The target is a DUF4761 domain-containing protein from Enterobacterales.

Target sequence: MQQVNYQLIRYKSHCSIYRGFSVHKLPRNATRKITQYRVTLGDDSFGKFDALAQATGFIDRLFEGRK

Starting nanobody, numbered sequentially along the chain: QVQLVESGGGLVQAGGSLRLSCAASGFTSSIIIVRWYRQAPGKEREWVAAILTRVGLAYYADSVKGRFTISRDNAKNTVYLQMNSLKPEDTAVYYCNVLSATGGGGLEDYWGQGTQVTVSA

Structure prediction before any mutation:
């Protein structure tokens, strides 16, 4: 099975670009008990994910949809 | 009211070209990704190409790379699929699919009715 690996490009300490989307690392604090990752595109936010792989997996599925 | 209208299908000889259009109207939320799918008789629908409309990043299935080009005209809310070097195996109904943001992290799919592409030997 062919596997395509897209680049996650870090451009700030807590910010990366993946396939044109921004992925924001949200460190732990008093309210947020685990590190989370927020996916955005421009002004649109697509929620928070508990792992980086969940965030990039979400983005990957947007291009090809279900199947 | 949301509408997607595909056009540009038809009958063409192998080696020929067609340009499909997907015109979107009635969207109140951001259009994020536009995708093309195709379905040949007796086969499952397959993904063909996608474009991230805000920045113009495009992706293609291996079977069409180098022959098909997806592009956008954001002023017209229209996405195009330029199909060159057509082969009989490209014969299918081509569907436009629009992925739109709903706010609050939600996404919704919208489908066109499809346009027939027939490639004769």

All structures and binding outcomes here are computed predictions, not measurements.

## Mutant 1

Do the replacements Leu57Met and Leu107Phe make the nanobody bind the target better?

Prediction: No, it binds far worse, with no reliable bound structure. In the parent sequence, meaning the best design so far, CDR2 Leu57 grazes target Arg19 and Gly20, while CDR3 Leu107 rests against target Phe46 and Phe58. A rigid ring at 107 may crowd those phenylalanines, though either replacement could be responsible.

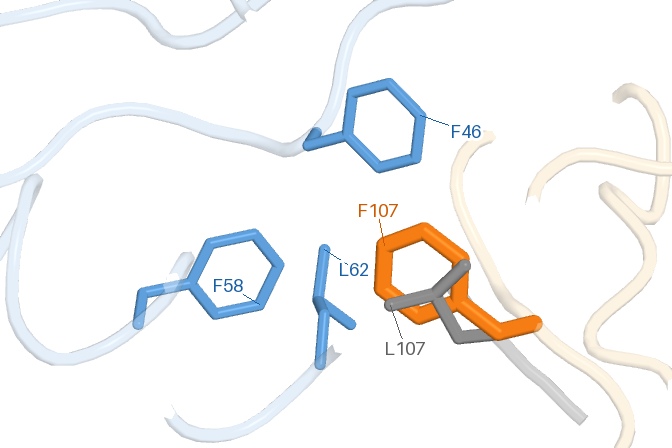
Leu107Phe, with the old side chain in gray, the new one in orange and target Phe46, Phe58 and Leu62 in blue. Dashes in these pictures mark polar contacts in a single prediction; the text goes by what most predictions agree on, which may be fewer bonds.

## Mutant 2

Is it true that Ser30Tyr and Gly105Leu would leave binding unaffected?

Prediction: No, binding would drop sharply. CDR1 Ser30 hydrogen-bonds to target Asp44, and CDR3 Gly105 lightly brushes target Ser45, Phe46 and Gly47. The mutant cannot be placed with confidence. Tyrosine keeps a hydroxyl, but probably holds it too far out to replace serine's.

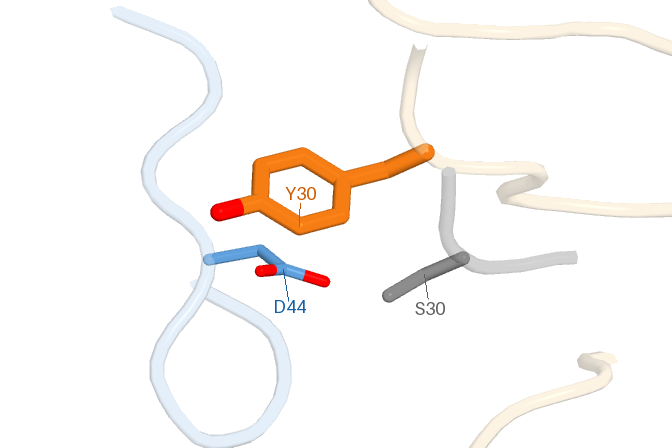
Ser30Tyr beside target Asp44.

## Mutant 3

Is binding worse or better with Ile33Lys and Gly105Ser?

Prediction: Far worse, and no dependable complex emerges. CDR1 Ile33 sits against target Leu62 and Phe63, whereas Gly105 makes little contact. Burying a charged lysine against these hydrophobic residues is a plausible cause, although it is not tested alone.

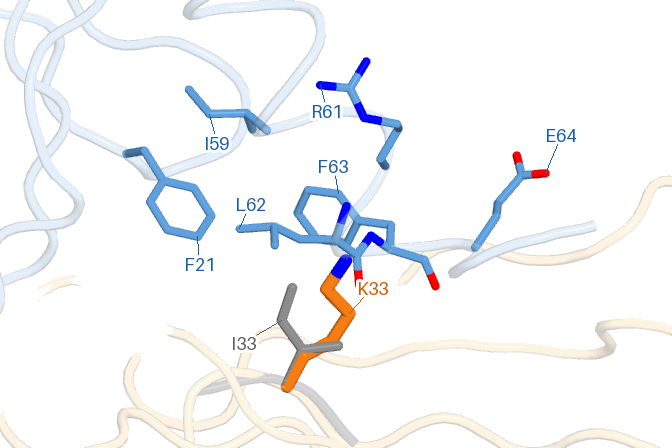
Ile33Lys laid onto the parent's pose, near target Phe21, Leu62 and Phe63.

## Mutant 4

Do Ser30Leu, Leu52Phe and Gly104Val improve binding?

Prediction: No, binding is much weaker and the pose uncertain. Leucine cannot make Ser30's hydrogen bond to target Asp44, and phenylalanine may overfill Leu52's place among target Gly20, Phe21 and Phe63. Gly104, in CDR3, has no lasting contact to lose.

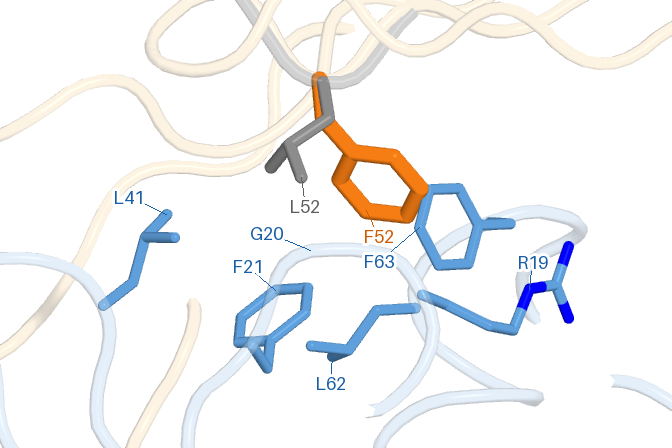
Leu52Phe laid onto the parent's pose, among target Gly20, Phe21, Leu41 and Phe63.

## Mutant 5

Would Ile33Val, Arg35Tyr and Tyr59Gln leave binding unchanged?

Prediction: No, it would fall steeply, leaving no trustworthy pose. Ile33 meets target Leu62 and Phe63, CDR1 Arg35 hydrogen-bonds to that leucine's backbone, and CDR2 Tyr59 lies against target Tyr6, Arg19 and Phe63. Changing them together may loosen the hold on this target helix.

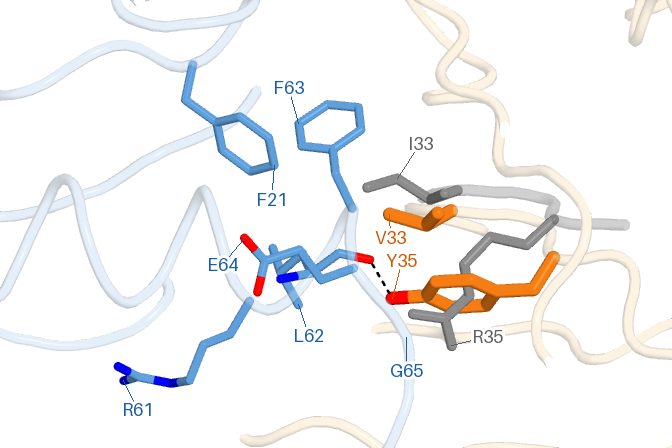
Arg35Tyr and Ile33Val near target Leu62, Phe63 and Gly65.

## Mutant 6

Is binding worse or better with Thr53Ile, Leu99Asp and Gly105Glu?

Prediction: Better, and this becomes the parent sequence. Where glycine only brushed the surface, Glu105 forms a salt bridge with target Arg38, hydrogen-bonds to target Ser45 and lies along that strand through Gly47. Binder Gly106 gains a backbone-to-backbone hydrogen bond with target Ser45, and Leu107 reaches target Leu62.

Position 53 in CDR2 has no steady contact before or after, and CDR3 Asp99 mostly gives up leucine's contact with target Leu62. The glutamate's pairing looks like the best explanation, but the gain belongs to the whole set.

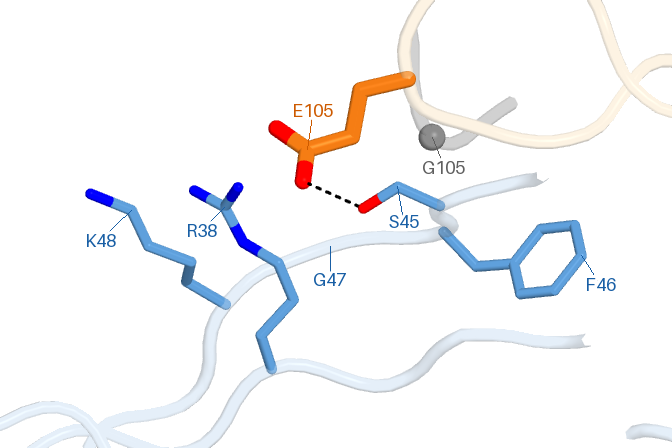
Gly105Glu with target Arg38, Ser45, Phe46 and Gly47.

## Mutant 7

Do Ser29Gly and Tyr59Val make the nanobody bind better?

Prediction: Yes, binding goes up, and both join the parent sequence. Val59 keeps contact with target Phe63 but gives up tyrosine's contacts with target Tyr6 and Arg19, including a hydrogen bond to the latter. CDR1 position 29 makes no steady contact either way.

Binder Leu52, Arg54 and Leu57 gain contacts with target Leu41, Gly42 and Arg19, respectively, while binder Gly106 loses its backbone bond. The smaller valine may let CDR2 settle closer, though the glycine could also contribute.

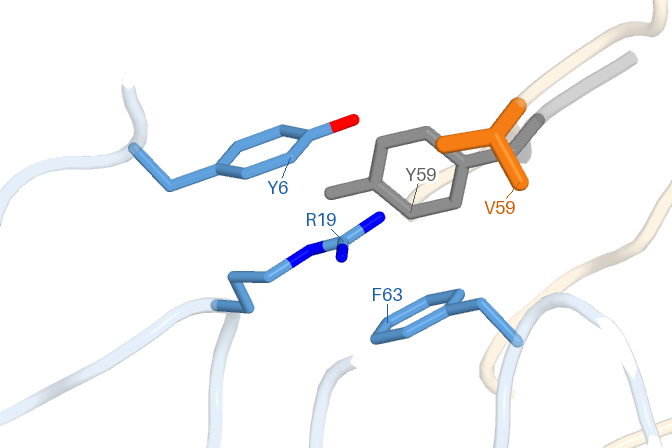
Tyr59Val with target Tyr6, Arg19 and Phe63.

## Mutant 8

Is it true that Ile33Trp, Arg35His and Arg54Tyr would leave binding unaffected?

Prediction: No, it would drop greatly, with no convincing bound arrangement. Tryptophan may be too bulky for Ile33's place against target Leu62 and Phe63, and histidine too short for Arg35's bond to the target backbone. Arg54's contacts with target Leu41 and Gly42 are also at risk.

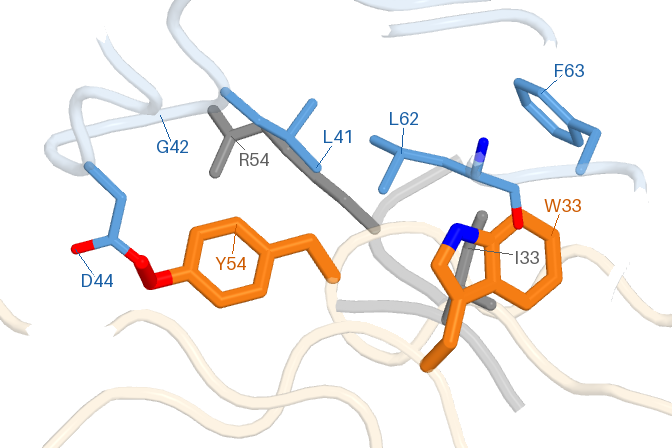
Arg54Tyr and Ile33Trp with target Leu41, Gly42, Leu62 and Phe63.

## Mutant 9

Is binding worse or better with Ser30Val and Ile33Lys?

Prediction: Much worse, and the binder's placement is unclear. Valine lacks the hydroxyl that Ser30 offers target Asp44, and lysine again brings charge to the hydrophobic target residues Leu62 and Phe63. Either could account for the loss.

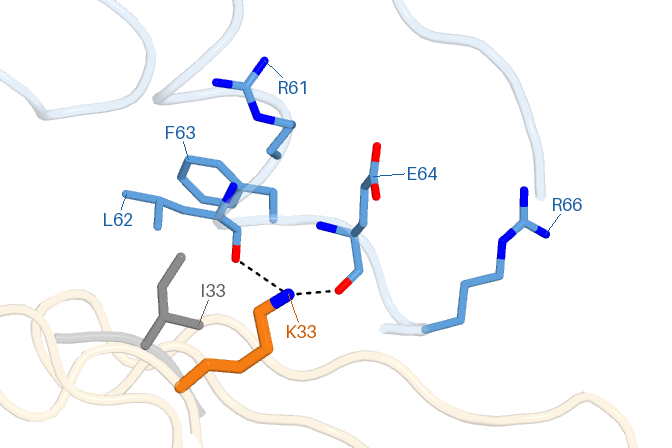
Ile33Lys near target Arg61, Leu62 and Phe63.

## Mutant 10

Do Ser30Tyr, Arg35Leu and Glu105Ser strengthen binding?

Prediction: No, it weakens greatly, and no reliable pose remains. Each replaced residue makes a polar link: Ser30 to target Asp44, Arg35 to the backbone of target Leu62, and Glu105 to target Arg38. Disturbing them together probably removes much of what orients the binder.

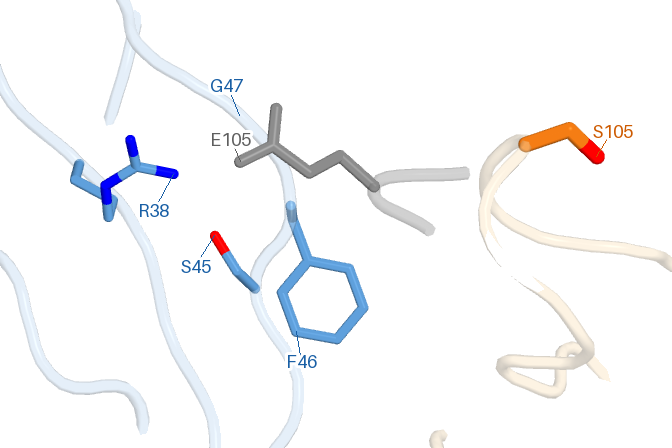
Glu105Ser laid onto the parent's pose, beside target Arg38, Ser45, Phe46 and Gly47.

## Mutant 11

Would Val59Tyr and Glu105Gly leave binding as it is?

Prediction: No, it would fall sharply, without a dependable complex. Glycine cannot form the salt bridge to target Arg38, and tyrosine restores bulk beside target Phe63. The starting nanobody has both residues and does find a pose, so the retained Gly29, Ile53 and Asp99 may be tolerated only with support from Glu105 or Val59.

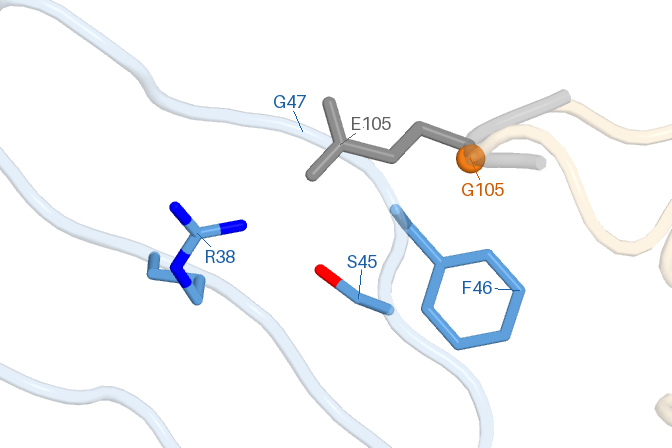
Glu105Gly with target Arg38, Ser45, Phe46 and Gly47.

## Mutant 12

Is binding worse or better with Leu57Pro and Val59Ile?

Prediction: Far worse. Ile59 still meets target Phe63, but Pro57 only skims target Arg19 and Phe63, where leucine rested against the arginine. Binder Arg54 also loses target Gly42. Proline's constrained backbone may reshape CDR2, or the larger isoleucine may displace it.

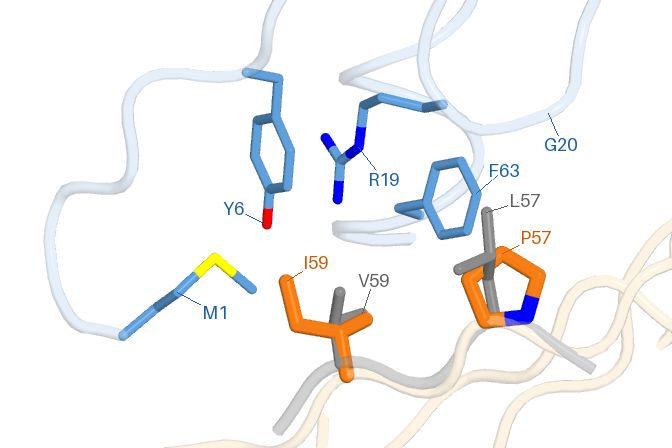
Val59Ile and Leu57Pro near target Tyr6, Arg19 and Phe63.

## Mutant 13

Do Ile33Leu and Arg54Asn make the nanobody bind better?

Prediction: No, it binds much worse. Leu33 still contacts target Leu62 and Phe63, while Asn54 keeps target Leu41 but not Gly42. Elsewhere, binder Leu52 loses target Leu41, and Leu107 loses target Phe58. These modest shifts explain the large drop only partly; exact side-chain shape may matter.

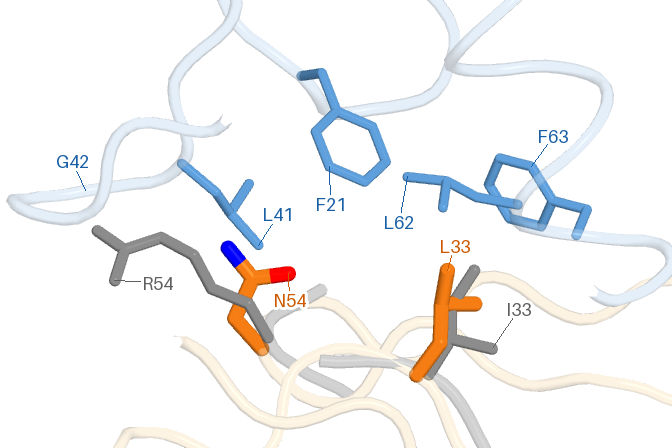
Ile33Leu and Arg54Asn with target Leu41, Gly42, Leu62 and Phe63.

## Mutant 14

Is it true that Ala50Leu, Leu52Ile and Asp99Glu would leave binding unaffected?

Prediction: No, it would drop steeply, and the pose becomes doubtful. CDR2 Ala50 and Leu52 both sit against target Phe63, so added bulk and altered branching may crowd that ring. Asp99 only grazes target Leu62, but its replacement cannot be ruled out as a cause.

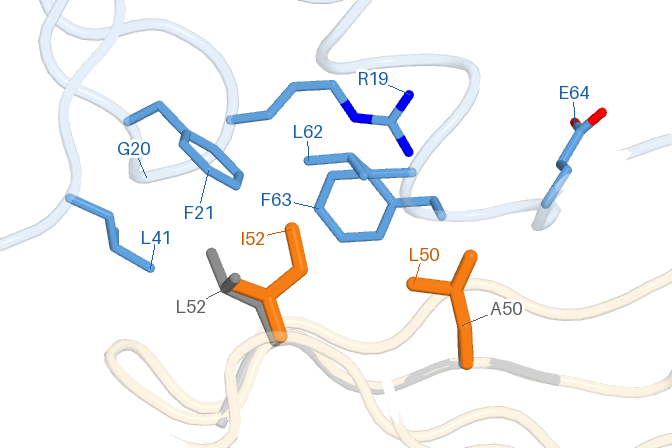
Leu52Ile and Ala50Leu laid onto the parent's pose, near target Phe21, Leu41 and Phe63.

## Mutant 15

Is binding worse or better with Leu57Lys and Glu105Arg?

Prediction: Far worse. Arg105 has no steady target contact, losing the salt bridge to target Arg38 and the hold on the neighbouring strand. Lys57 only brushes target Arg19 and Phe63. Binder Arg35 gains a bond to the backbone of target Phe63, while Arg54 loses target Gly42. Both replacements put positive charge near a target arginine, so repulsion is plausible.

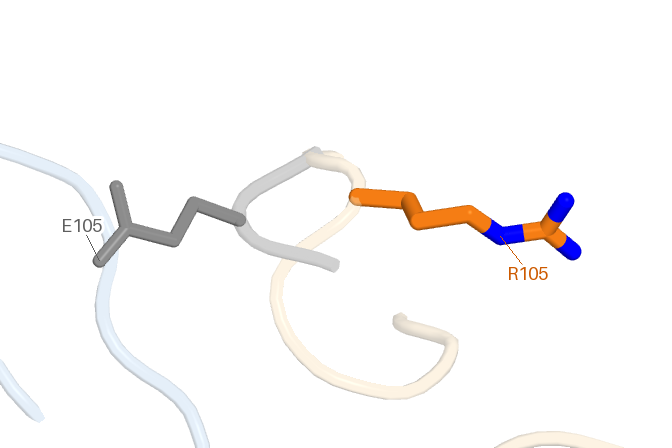
Glu105Arg with the old binder laid onto the new pose, and no target residue close enough to draw.

## Mutant 16

Do Arg35Lys and Leu57Glu improve binding?

Prediction: No, it is much weaker. Lys35 preserves arginine's links to target Leu62 and Gly65, and binder Gly106 regains its backbone bond. However, Glu57 only grazes target Tyr6, Arg19 and Phe63, forming no salt bridge. Framework Tyr37 loses its bond to the backbone of target Glu64, and Leu52 loses target Gly20 and Leu41. Position 57 may need leucine's nonpolar bulk more than either charge, though it is never changed alone.

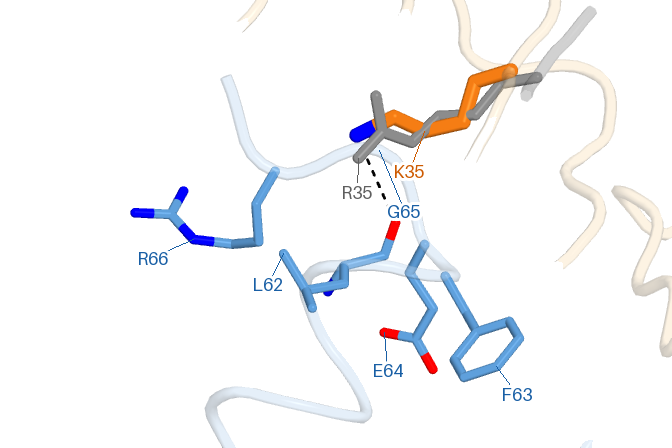
Arg35Lys with target Leu62, Phe63, Glu64 and Gly65.

## Mutant 17

Would Ser30Pro and Gly104Ala leave binding unchanged?

Prediction: No, it would decline greatly. Pro30 stays near target Asp44 but cannot hydrogen-bond to it, and binder Ile32 loses target Phe21. Ala104 gives up glycine's faint contact with target Ser45. The missing bond or stiffer loops could be responsible.

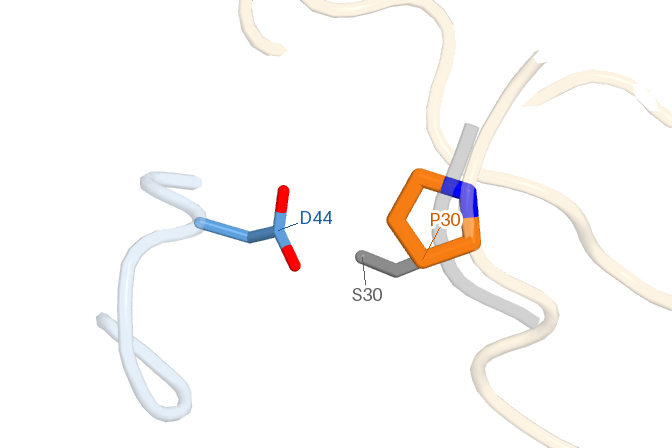
Ser30Pro beside target Asp44.

## Mutant 18

Is binding worse or better with Val55Phe and Ala58Thr?

Prediction: Better, and both CDR2 replacements are kept. Phe55 lies against target Gly20, which valine hardly reached; glycine's exposed backbone may suit a flat ring. Position 58 has no steady contact before or after, but could influence loop shape. Binder Gly106 regains its backbone bond to target Ser45, while Leu52 loses target Gly20 and Leu41, and Arg54 loses target Gly42.

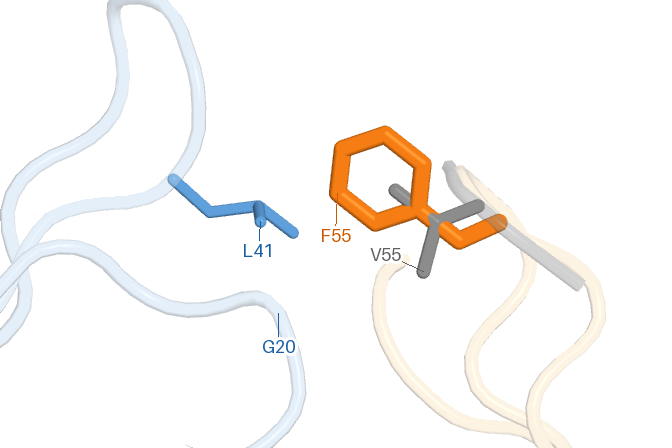
Val55Phe with target Gly20 and Leu41.

## What this target favors

Mutant 18 is the best design overall, carrying Ser29Gly, Thr53Ile, Val55Phe, Ala58Thr, Tyr59Val, Leu99Asp and Gly105Glu. It is predicted to bind far better than the starting nanobody, with moderate confidence in the modelled interface.

Final sequence: QVQLVESGGGLVQAGGSLRLSCAASGFTGSIIIVRWYRQAPGKEREWVAAILIRFGLTVYADSVKGRFTISRDNAKNTVYLQMNSLKPEDTAVYYCNVDSATGGEGLEDYWGQGTQVTVSA

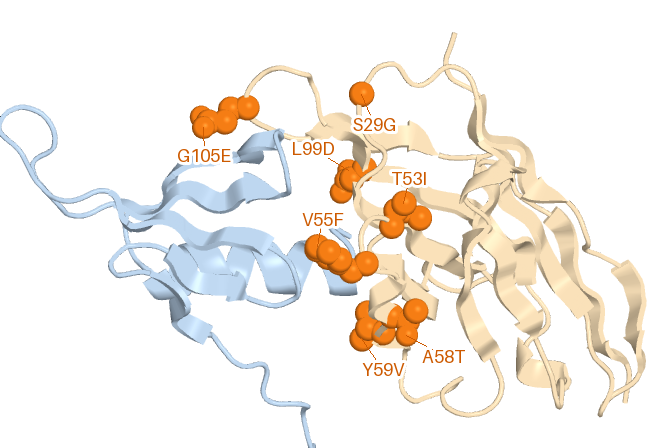
The final complex, with the target pale blue, the binder pale orange and side chains that differ from the start as orange spheres.

The predictions favor a closely fitted hydrophobic center. Binder Ile33, Trp47, Ala50, Leu52 and Val59 surround target Phe63. Ile32 meets target Phe21, Leu41 and Phe46, while Leu107 meets target Phe46 and Leu62. The preferred combination has isoleucine at 33, small nonpolar residues at 50 and 59, leucines at 52, 57 and 107, arginine's long chain at 54 and an aromatic ring at 55.

Around that center, they favor specific polar links: a short hydroxyl at 30 for target Asp44, Arg35 and Trp47 for the backbone of target Leu62 and Phe63, and glutamate at 105 for target Arg38 and Ser45.

They disfavor designs that add charge or bulk at 33, crowd the hydrophobic center, put proline at 30 or 57, place charge at 57, or remove those polar links. Even conservative replacements appear in much weaker predicted binders. Because every mutant combines replacements, these preferences for single positions remain inferences.